Mutating a nanobody against a DUF2147 domain protein

The target is a DUF2147 domain-containing protein from Bacteroidota: MRLLSILILSLTCLLKPAYGPDTDTPANRICGKWESSEKNLVVEVYPYKNTFRAKMIRFTGGVSKAQPMESITDKKNPDPALRNRKVLGMDVVENLVYNPKSDSWENGRIYEIQSGKTWSAAAYLENENTLKVKGYWKVKLLGKTMTFHRL

The starting nanobody, numbered sequentially rather than by an antibody scheme: QVQLVESGGGLVQTGGSLRLSCAASGRTSSLDAYGWFRQAPGKEREFVSSIYVSDGNTFYANSVKGRFTISRDNAKNTVYLQMNSLKAEDTAVYYCAAANFFVFDPEDPDSYNYWGQGTQVTVSS

Computed backbone of the complex, before any changes:
Amino acid sequence: MRLLSILILSLTCLLKPAYGPDTDTPANRICGKWESSEKNLVVEVYPYKNTFRAKMIRFTGGVSKAQPMESITDKKNPDPALRNRKVLGMDVVENLVYNPKSDSWENGRIYEIQSGKTWSAAAYLENENTLKVKGYWKVKLLGKTMTFHRL
Amino acid sequence: QVQLVESGGGLVQTGGSLRLSCAASGRTSSLDAYGWFRQAPGKEREFVSSIYVSDGNTFYANSVKGRFTISRDNAKNTVYLQMNSLKAEDTAVYYCAAANFFVFDPEDPDSYNYWGQGTQVTVSS
Repeated sequence: MRLLSILILSLTCLLKPAYGPDTDTPANRICGKWESSEKNLVVEVYPYKNTFRAKMIRFTGGVSKAQPMESITDKKNPDPALRNRKVLGMDVVENLVYNPKSDSWENGRIYEIQSGKTWSAAAYLENENTLKVKGYWKVKLLGKTMTFHRL
Repeated sequence: QVQLVESGGGLVQTGGSLRLSCAASGRTSSLDAYGWFRQAPGKEREFVSSIYVSDGNTFYANSVKGRFTISRDNAKNTVYLQMNSLKAEDTAVYYCAAANFFVFDPEDPDSYNYWGQGTQVTVSS
């Protein structure tokens, strides 16, 4: 009886309801916690409607004894109303849309905290544990590619 | 916390060479990019050169291409600017900059959040 109950729970977790907002299993491979190769930040990629977002869950930028991670704010944001929001838990990538033809996440926006500027973003999986995220201003060829590793 | 200390500035004649160094200390393992900027008297700070830590890609202002070379010693957390064929218009205070969030515009000073105090370079005829 307990073994059957565990199996039923596992099966229902694997079989998401068809009416769910994000039922595309290939697209969901981007989800999870990802650490940059430089180990200077960790983001969590999560579904949001029919897109994907990434939020800051750990970072070293600006952190000191006088400025703990939890106290760091988005002080360069172009909107003065947002300048007191905490960087911890803040979305830094938004609107990534999965494209099954290219097996990539496209049309996103990535936020540069130091400058308050936003760039175009695209991402792809090099393998199941390596995520490449590219920030760019016109064409992808002229952008910066960041490498993340799945935690 | 990251601290940057520039060195190697000085007086040099036109056509001469100088090598600037920028020693980074503190939490340097999280740095994404280094940049060199300069400011001449009465002028705004301008981009000179930059380098990404992860892939070593380099960028140069048009005014210094072919004359200046940026390089990095990964083991020493030190960035260099080799300045050759110096001209009077290269006279400025040279600043080292660094960033520990990802940098998308390596030529924009707003992308950098750590700055050195600067080292004077004077090119005389």

All structures and binding changes here come from a prediction model's assessment of each variant, not from measurement.

Q: In the model, does the binder mutation A33L tighten or loosen the complex?

A: It loosens the modelled complex. A33, in CDR1, has no lasting contact with the target, yet leucine leaves the binder's placement uncertain. The contacts do not explain why.

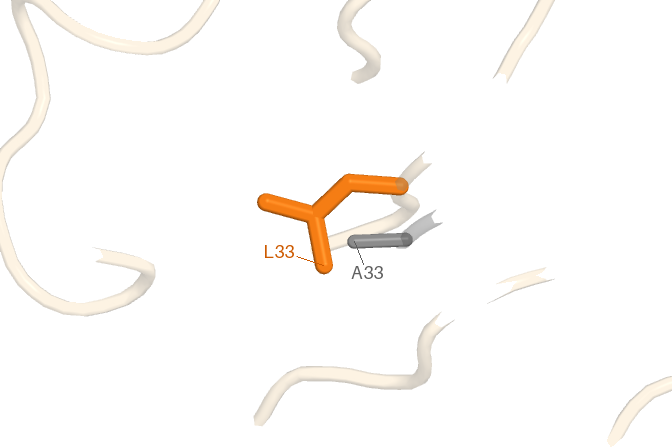
A33L, with the old side chain gray and the new orange; target residues, blue in close-ups, are too distant to appear. These views use one predicted model apiece and draw its polar contacts as dashes; some don't hold up in repeat predictions, and the text doesn't count them.

Q: Is F101Y predicted to improve on the parent sequence?

A: No, it is a step backward. F101, in CDR3, rests against target F59, G61, I113 and Q114, and its backbone hydrogen-bonds to Q114. Tyrosine yields no reliable complex, perhaps because its hydroxyl suits this largely nonpolar patch poorly.

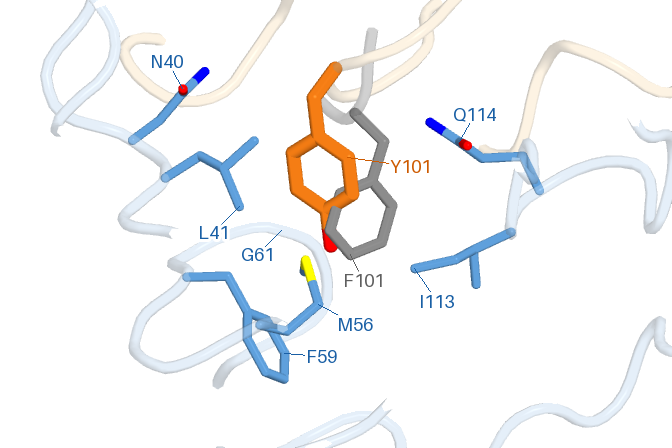
F101Y among target F59, G61, I113 and Q114.

Q: Briefly: S54Y and predicted binding?

A: It impairs it. S54, in CDR2, only grazes target E38 and K144. With tyrosine the model cannot settle on an arrangement, so a large ring may not fit here.

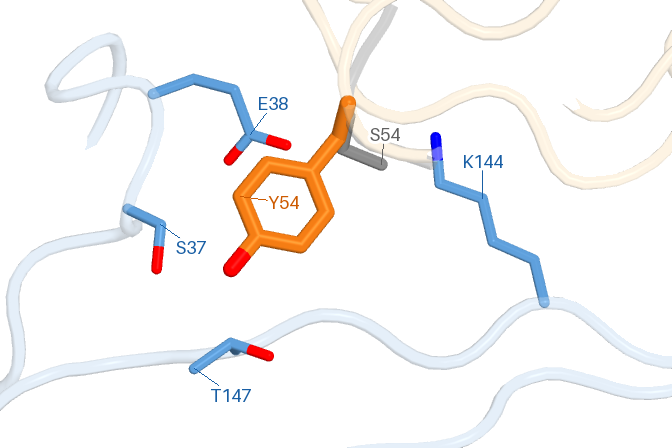
S54Y near target E38 and K144.

Q: How is predicted binding affected by S111H?

A: Negatively. S111, in CDR3, hydrogen-bonds to target E112. Histidine could do so in principle, but the docking becomes uncertain, suggesting that space is limited.

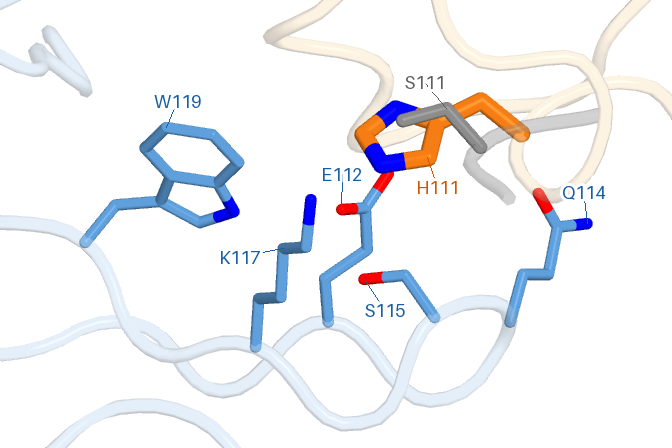
S111H beside target E112, Q114 and S115.

Q: Does F101S lose or gain predicted affinity relative to the parent sequence?

A: It loses affinity in the model, with no dependable placement. Serine probably cannot cover the surface that the ring occupies around target F59 and I113.

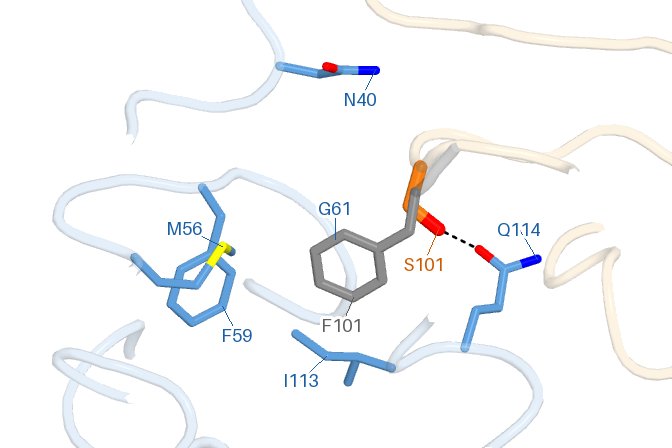
F101S with target F59, G61 and I113.

Q: Do D32Y, A99G and P106V together tighten or loosen the modelled complex?

A: They loosen it, leaving its geometry unresolved. D32, in CDR1, forms a salt bridge with target K144 that tyrosine cannot make. In CDR3, A99 only brushes target Q114 and P106 has no steady partner. Any of the mutations could be responsible.

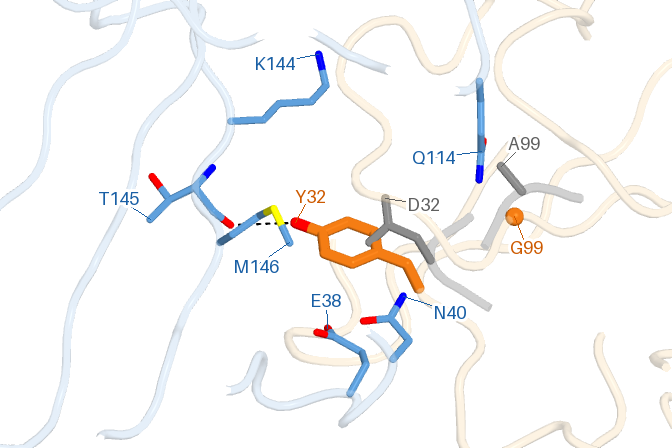
D32Y and A99G with target E38, Q114 and K144.

Q: Is the variant with S30H, N100T and S111K a predicted improvement?

A: No, it falls behind, without a credible docking. In the parent sequence, CDR1's S30 hydrogen-bonds to target N40 and T60, CDR3's N100 engages target N40 and G61, and S111 bonds to target E112. Lysine might seem a natural partner for that glutamate, but its own effect is not isolated.

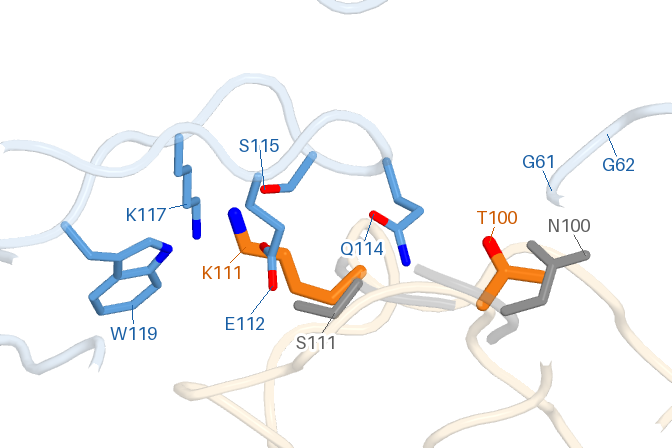
N100T and S111K, overlaid on the parent's pose, near target G61 and E112.

Q: What do F101Y, F102M and D110R do to predicted binding?

A: They impair it severely, and no trustworthy complex emerges. Beyond repeating the unfavorable F101Y, this variant removes the F102 ring from target L41 and M146 and reverses the charge of D110, which lies against target S115. The share of each CDR3 change is unknown.

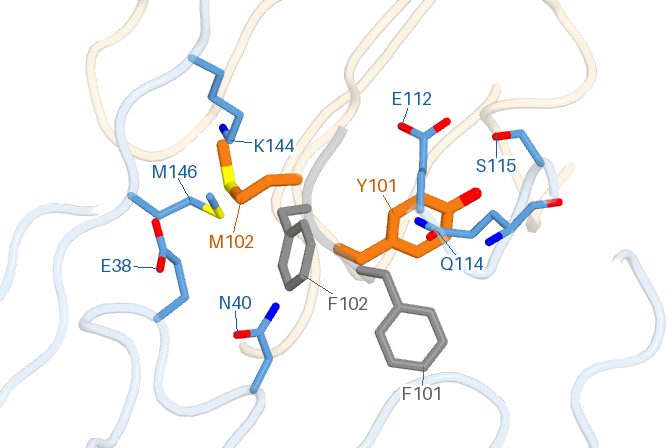
F101Y and F102M, overlaid on the parent's pose, near target Q114 and M146.

Q: How does D32E affect computed binding?

A: Negatively. D32 pairs with target K144 but also sits near the like-charged target E38. Glutamate keeps the charge, yet the placement becomes unreliable; its longer reach may worsen the repulsion or misalign the salt bridge.

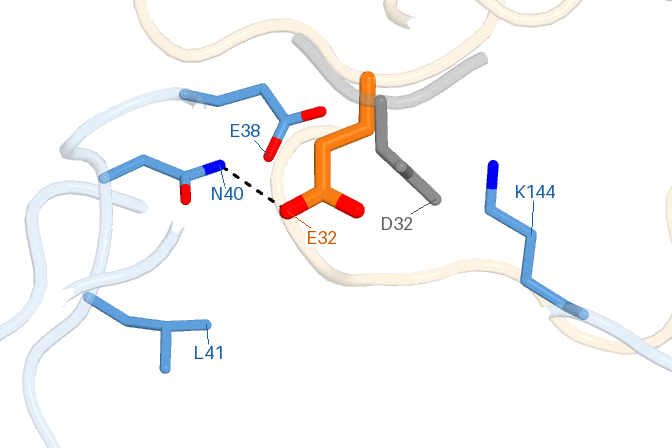
D32E with target E38 and K144.

Q: With N100A, P109E and S111A, does the binder lose or gain predicted affinity?

A: It gains predicted affinity, and this variant becomes the parent sequence. A100 stays against target G61 but lacks the backbone hydrogen bond N100 makes to target N40. A111 trades serine's bond to target E112 for a backbone bond to target Q114. CDR3 position 109 has no steady contact before or after. Smaller side chains may let the loop seat better, though no single mutation can be credited.

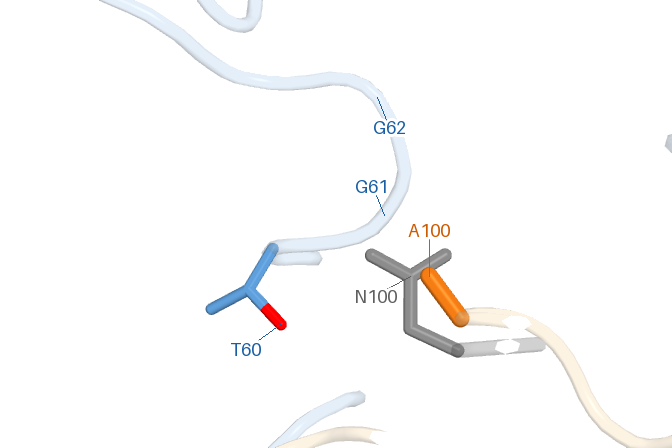
N100A beside target T60, G61 and G62.

Q: In the model, do S54T, F102Y and F104H tighten or loosen the complex?

A: They loosen it greatly, and the predicted placement is unreliable. S54 is marginal, but F102 lies against target S36, L41, M146 and F148, while CDR3's F104 nestles among target I110, E112, W119, G135, K144 and M146. Making both rings more polar plausibly spoils this hydrophobic packing, though the effects are not separated.

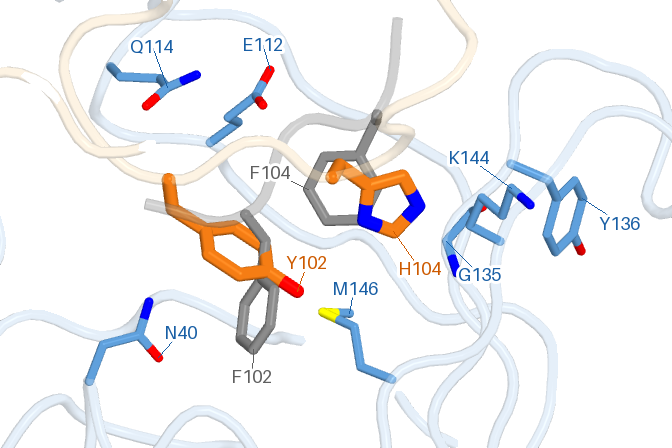
F102Y and F104H with target E112, G135, K144 and M146.

Q: Is F59D, in the binder's CDR2, predicted to be an improvement?

A: Yes, and it is carried forward. Neither side chain holds a steady target contact, so the effect may be indirect. Binder S30 now bonds to the backbone of target K39 and leans on T60, and binder F102 reaches target E38. Backbone bonds from S30 to target N40, and from F101 and A111 to target Q114, disappear. These shifts do not clearly explain the gain.

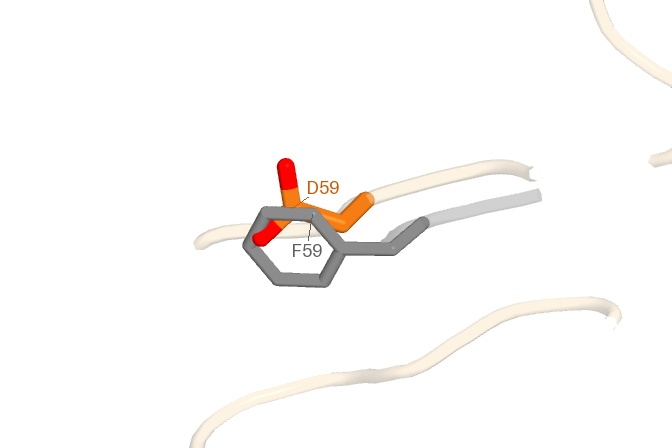
F59D, with no target residue near enough to draw.

Q: Briefly: F101L and modelled binding?

A: It impairs it sharply. Leucine is hydrophobic too, but replacing the ring that lies on target F59, G61 and I113 leaves no convincing complex. Taken with tyrosine and serine, this suggests the site prefers a flat, wholly nonpolar ring.

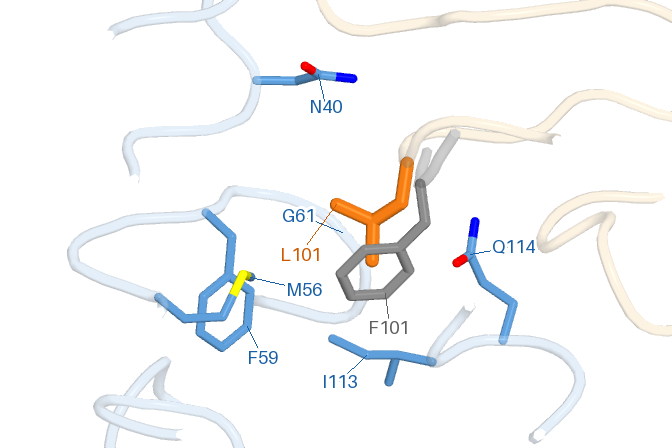
F101L among target F59, G61 and I113.

Q: How is predicted binding affected by Y52R, A100N and A111S?

A: Very negatively, with the docking left in doubt. Y52, in CDR2, lies against target K144, where arginine could be repelled. The other mutations restore starting residues in place of A100, whose backbone now bonds to target N40, and A111, which skims target E112, Q114 and S115. The blame cannot be divided.

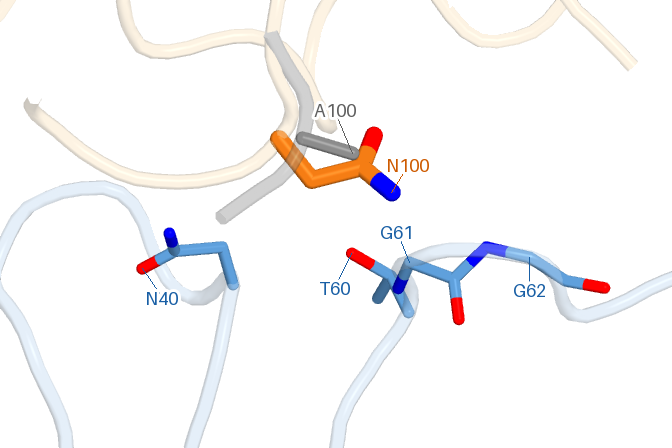
A100N, overlaid on the parent's pose, near target N40 and G61.

Q: Does F102E lose or gain predicted affinity?

A: It loses a great deal, and the model cannot place it reliably. F102 contacts target S36, E38, L41, K144, M146 and F148. Glutamate would put a charge among hydrophobic side chains and near E38, probably outweighing any attraction to K144.

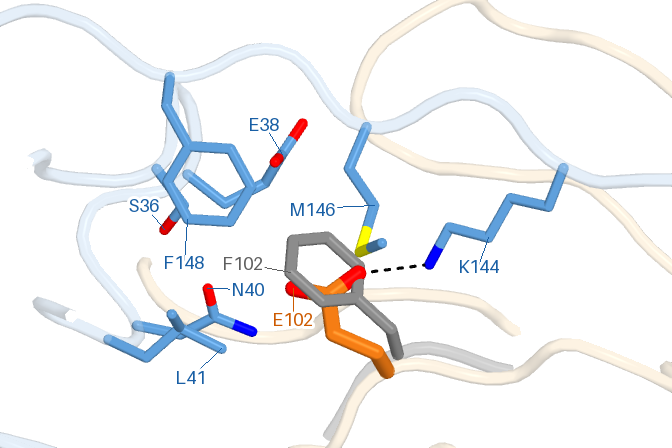
F102E among target E38, L41, M146 and F148.

Q: Does D32P tighten or loosen the modelled complex?

A: It tightens the modelled complex, and this variant becomes the parent sequence. Proline gives up the salt bridge to target K144 but settles against target E38, removing the like-charge encounter. Binder D59 now pairs with K144 instead, A100 meets target G61, and S30 shifts its bond from the backbone of target K39 to that of E38. Relieved repulsion and a stiffer CDR1 may both help.

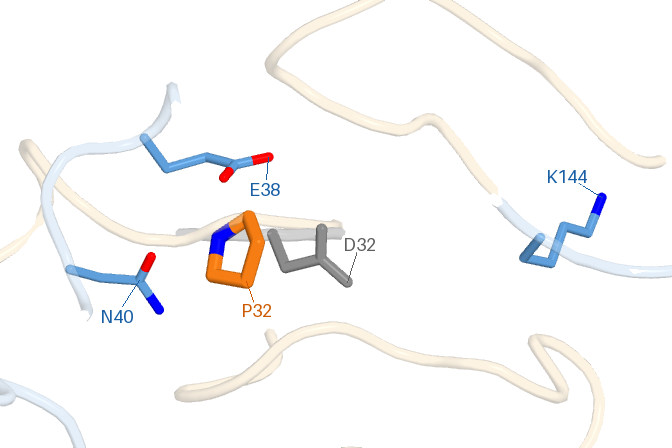
D32P with target E38, N40 and K144.

Q: Is P106V alone predicted to improve on the parent sequence?

A: No, it is a step backward. Proline and valine both touch target K144, but neighboring contacts rearrange. Binder F102 gains target I110 and Y111, while S30 loses its hold on target E38 and N40, and S54 bonds to E38 through its backbone instead of its side chain. Proline may help maintain the shape of CDR3.

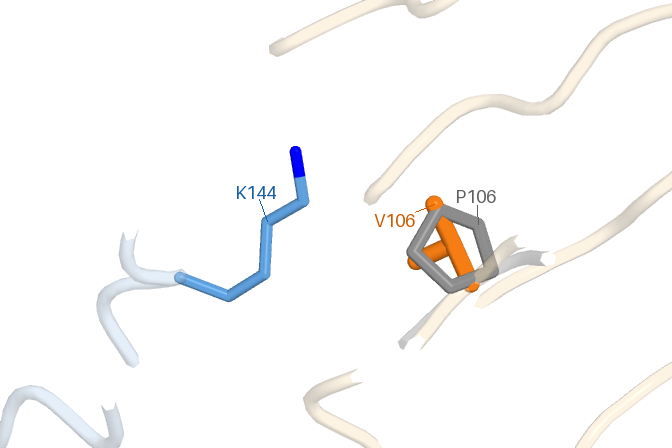
P106V beside target K144.

Q: What do P32A, D108V and D110R do to predicted binding?

A: They impair it heavily. A32 only grazes target E38 and N40, where proline sits firmly on E38. In CDR3, V108 escapes aspartate's proximity to target E112 but reduces its salt bridge with target K117 to simple contact. R110 stays on target S115 and adds hydrogen bonds to target K76, yet binder F101 loses target I113 and its backbone bond to Q114. The new bonds apparently do not compensate, though no mutation is isolated.

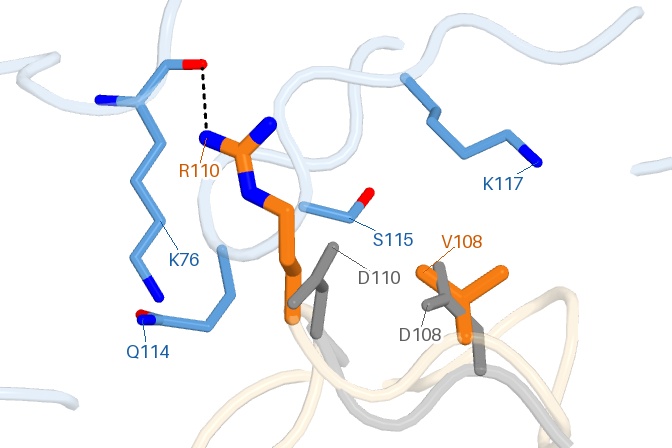
D108V and D110R with target K76, S115 and K117.

The best design carries D32P, F59D, N100A, P109E and S111A. It is predicted to bind far better than the start, with a confidently modelled interface.

Its sequence: QVQLVESGGGLVQTGGSLRLSCAASGRTSSLPAYGWFRQAPGKEREFVSSIYVSDGNTDYANSVKGRFTISRDNAKNTVYLQMNSLKAEDTAVYYCAAAAFFVFDPEDEDAYNYWGQGTQVTVSS

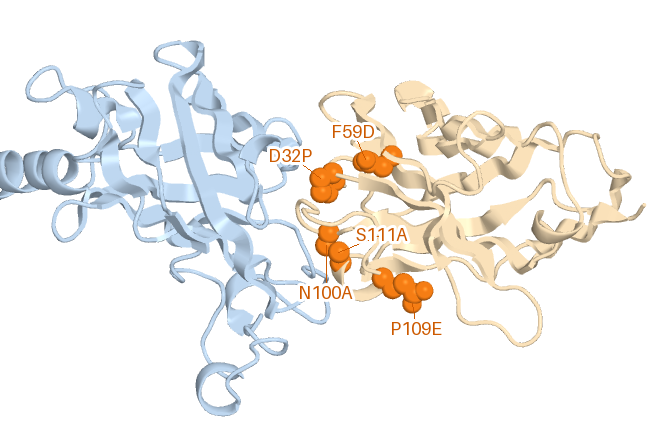
The final complex, with the target pale blue, the binder pale orange and side chains that differ from the start as orange spheres.

The predictions favor an interface built on the CDR3 phenylalanines: F101 against target F59, G61 and I113, F102 by target M146, and F104 among target I110, W119 and M146. Backbone hydrogen bonds to target N40, E112 and Q114 accompany this packing. Around it, they favor a compact, uncharged proline at binder position 32 against target E38, serines at 30 and 54 bonding to that glutamate, and binder D59 and D108 pairing with target K144 and K117. Binder Y52 and P106 also rest on K144, and alanine suits positions 100 and 111, although that evidence comes from combined mutations.

The predictions disfavor tyrosine, serine or leucine at binder position 101, an acidic side chain at 32 or 102, bulky residues at 33, 54 or 111, and valine at 106. Making the F104 ring polar or removing the D108 charge also looks risky, though neither is tested alone.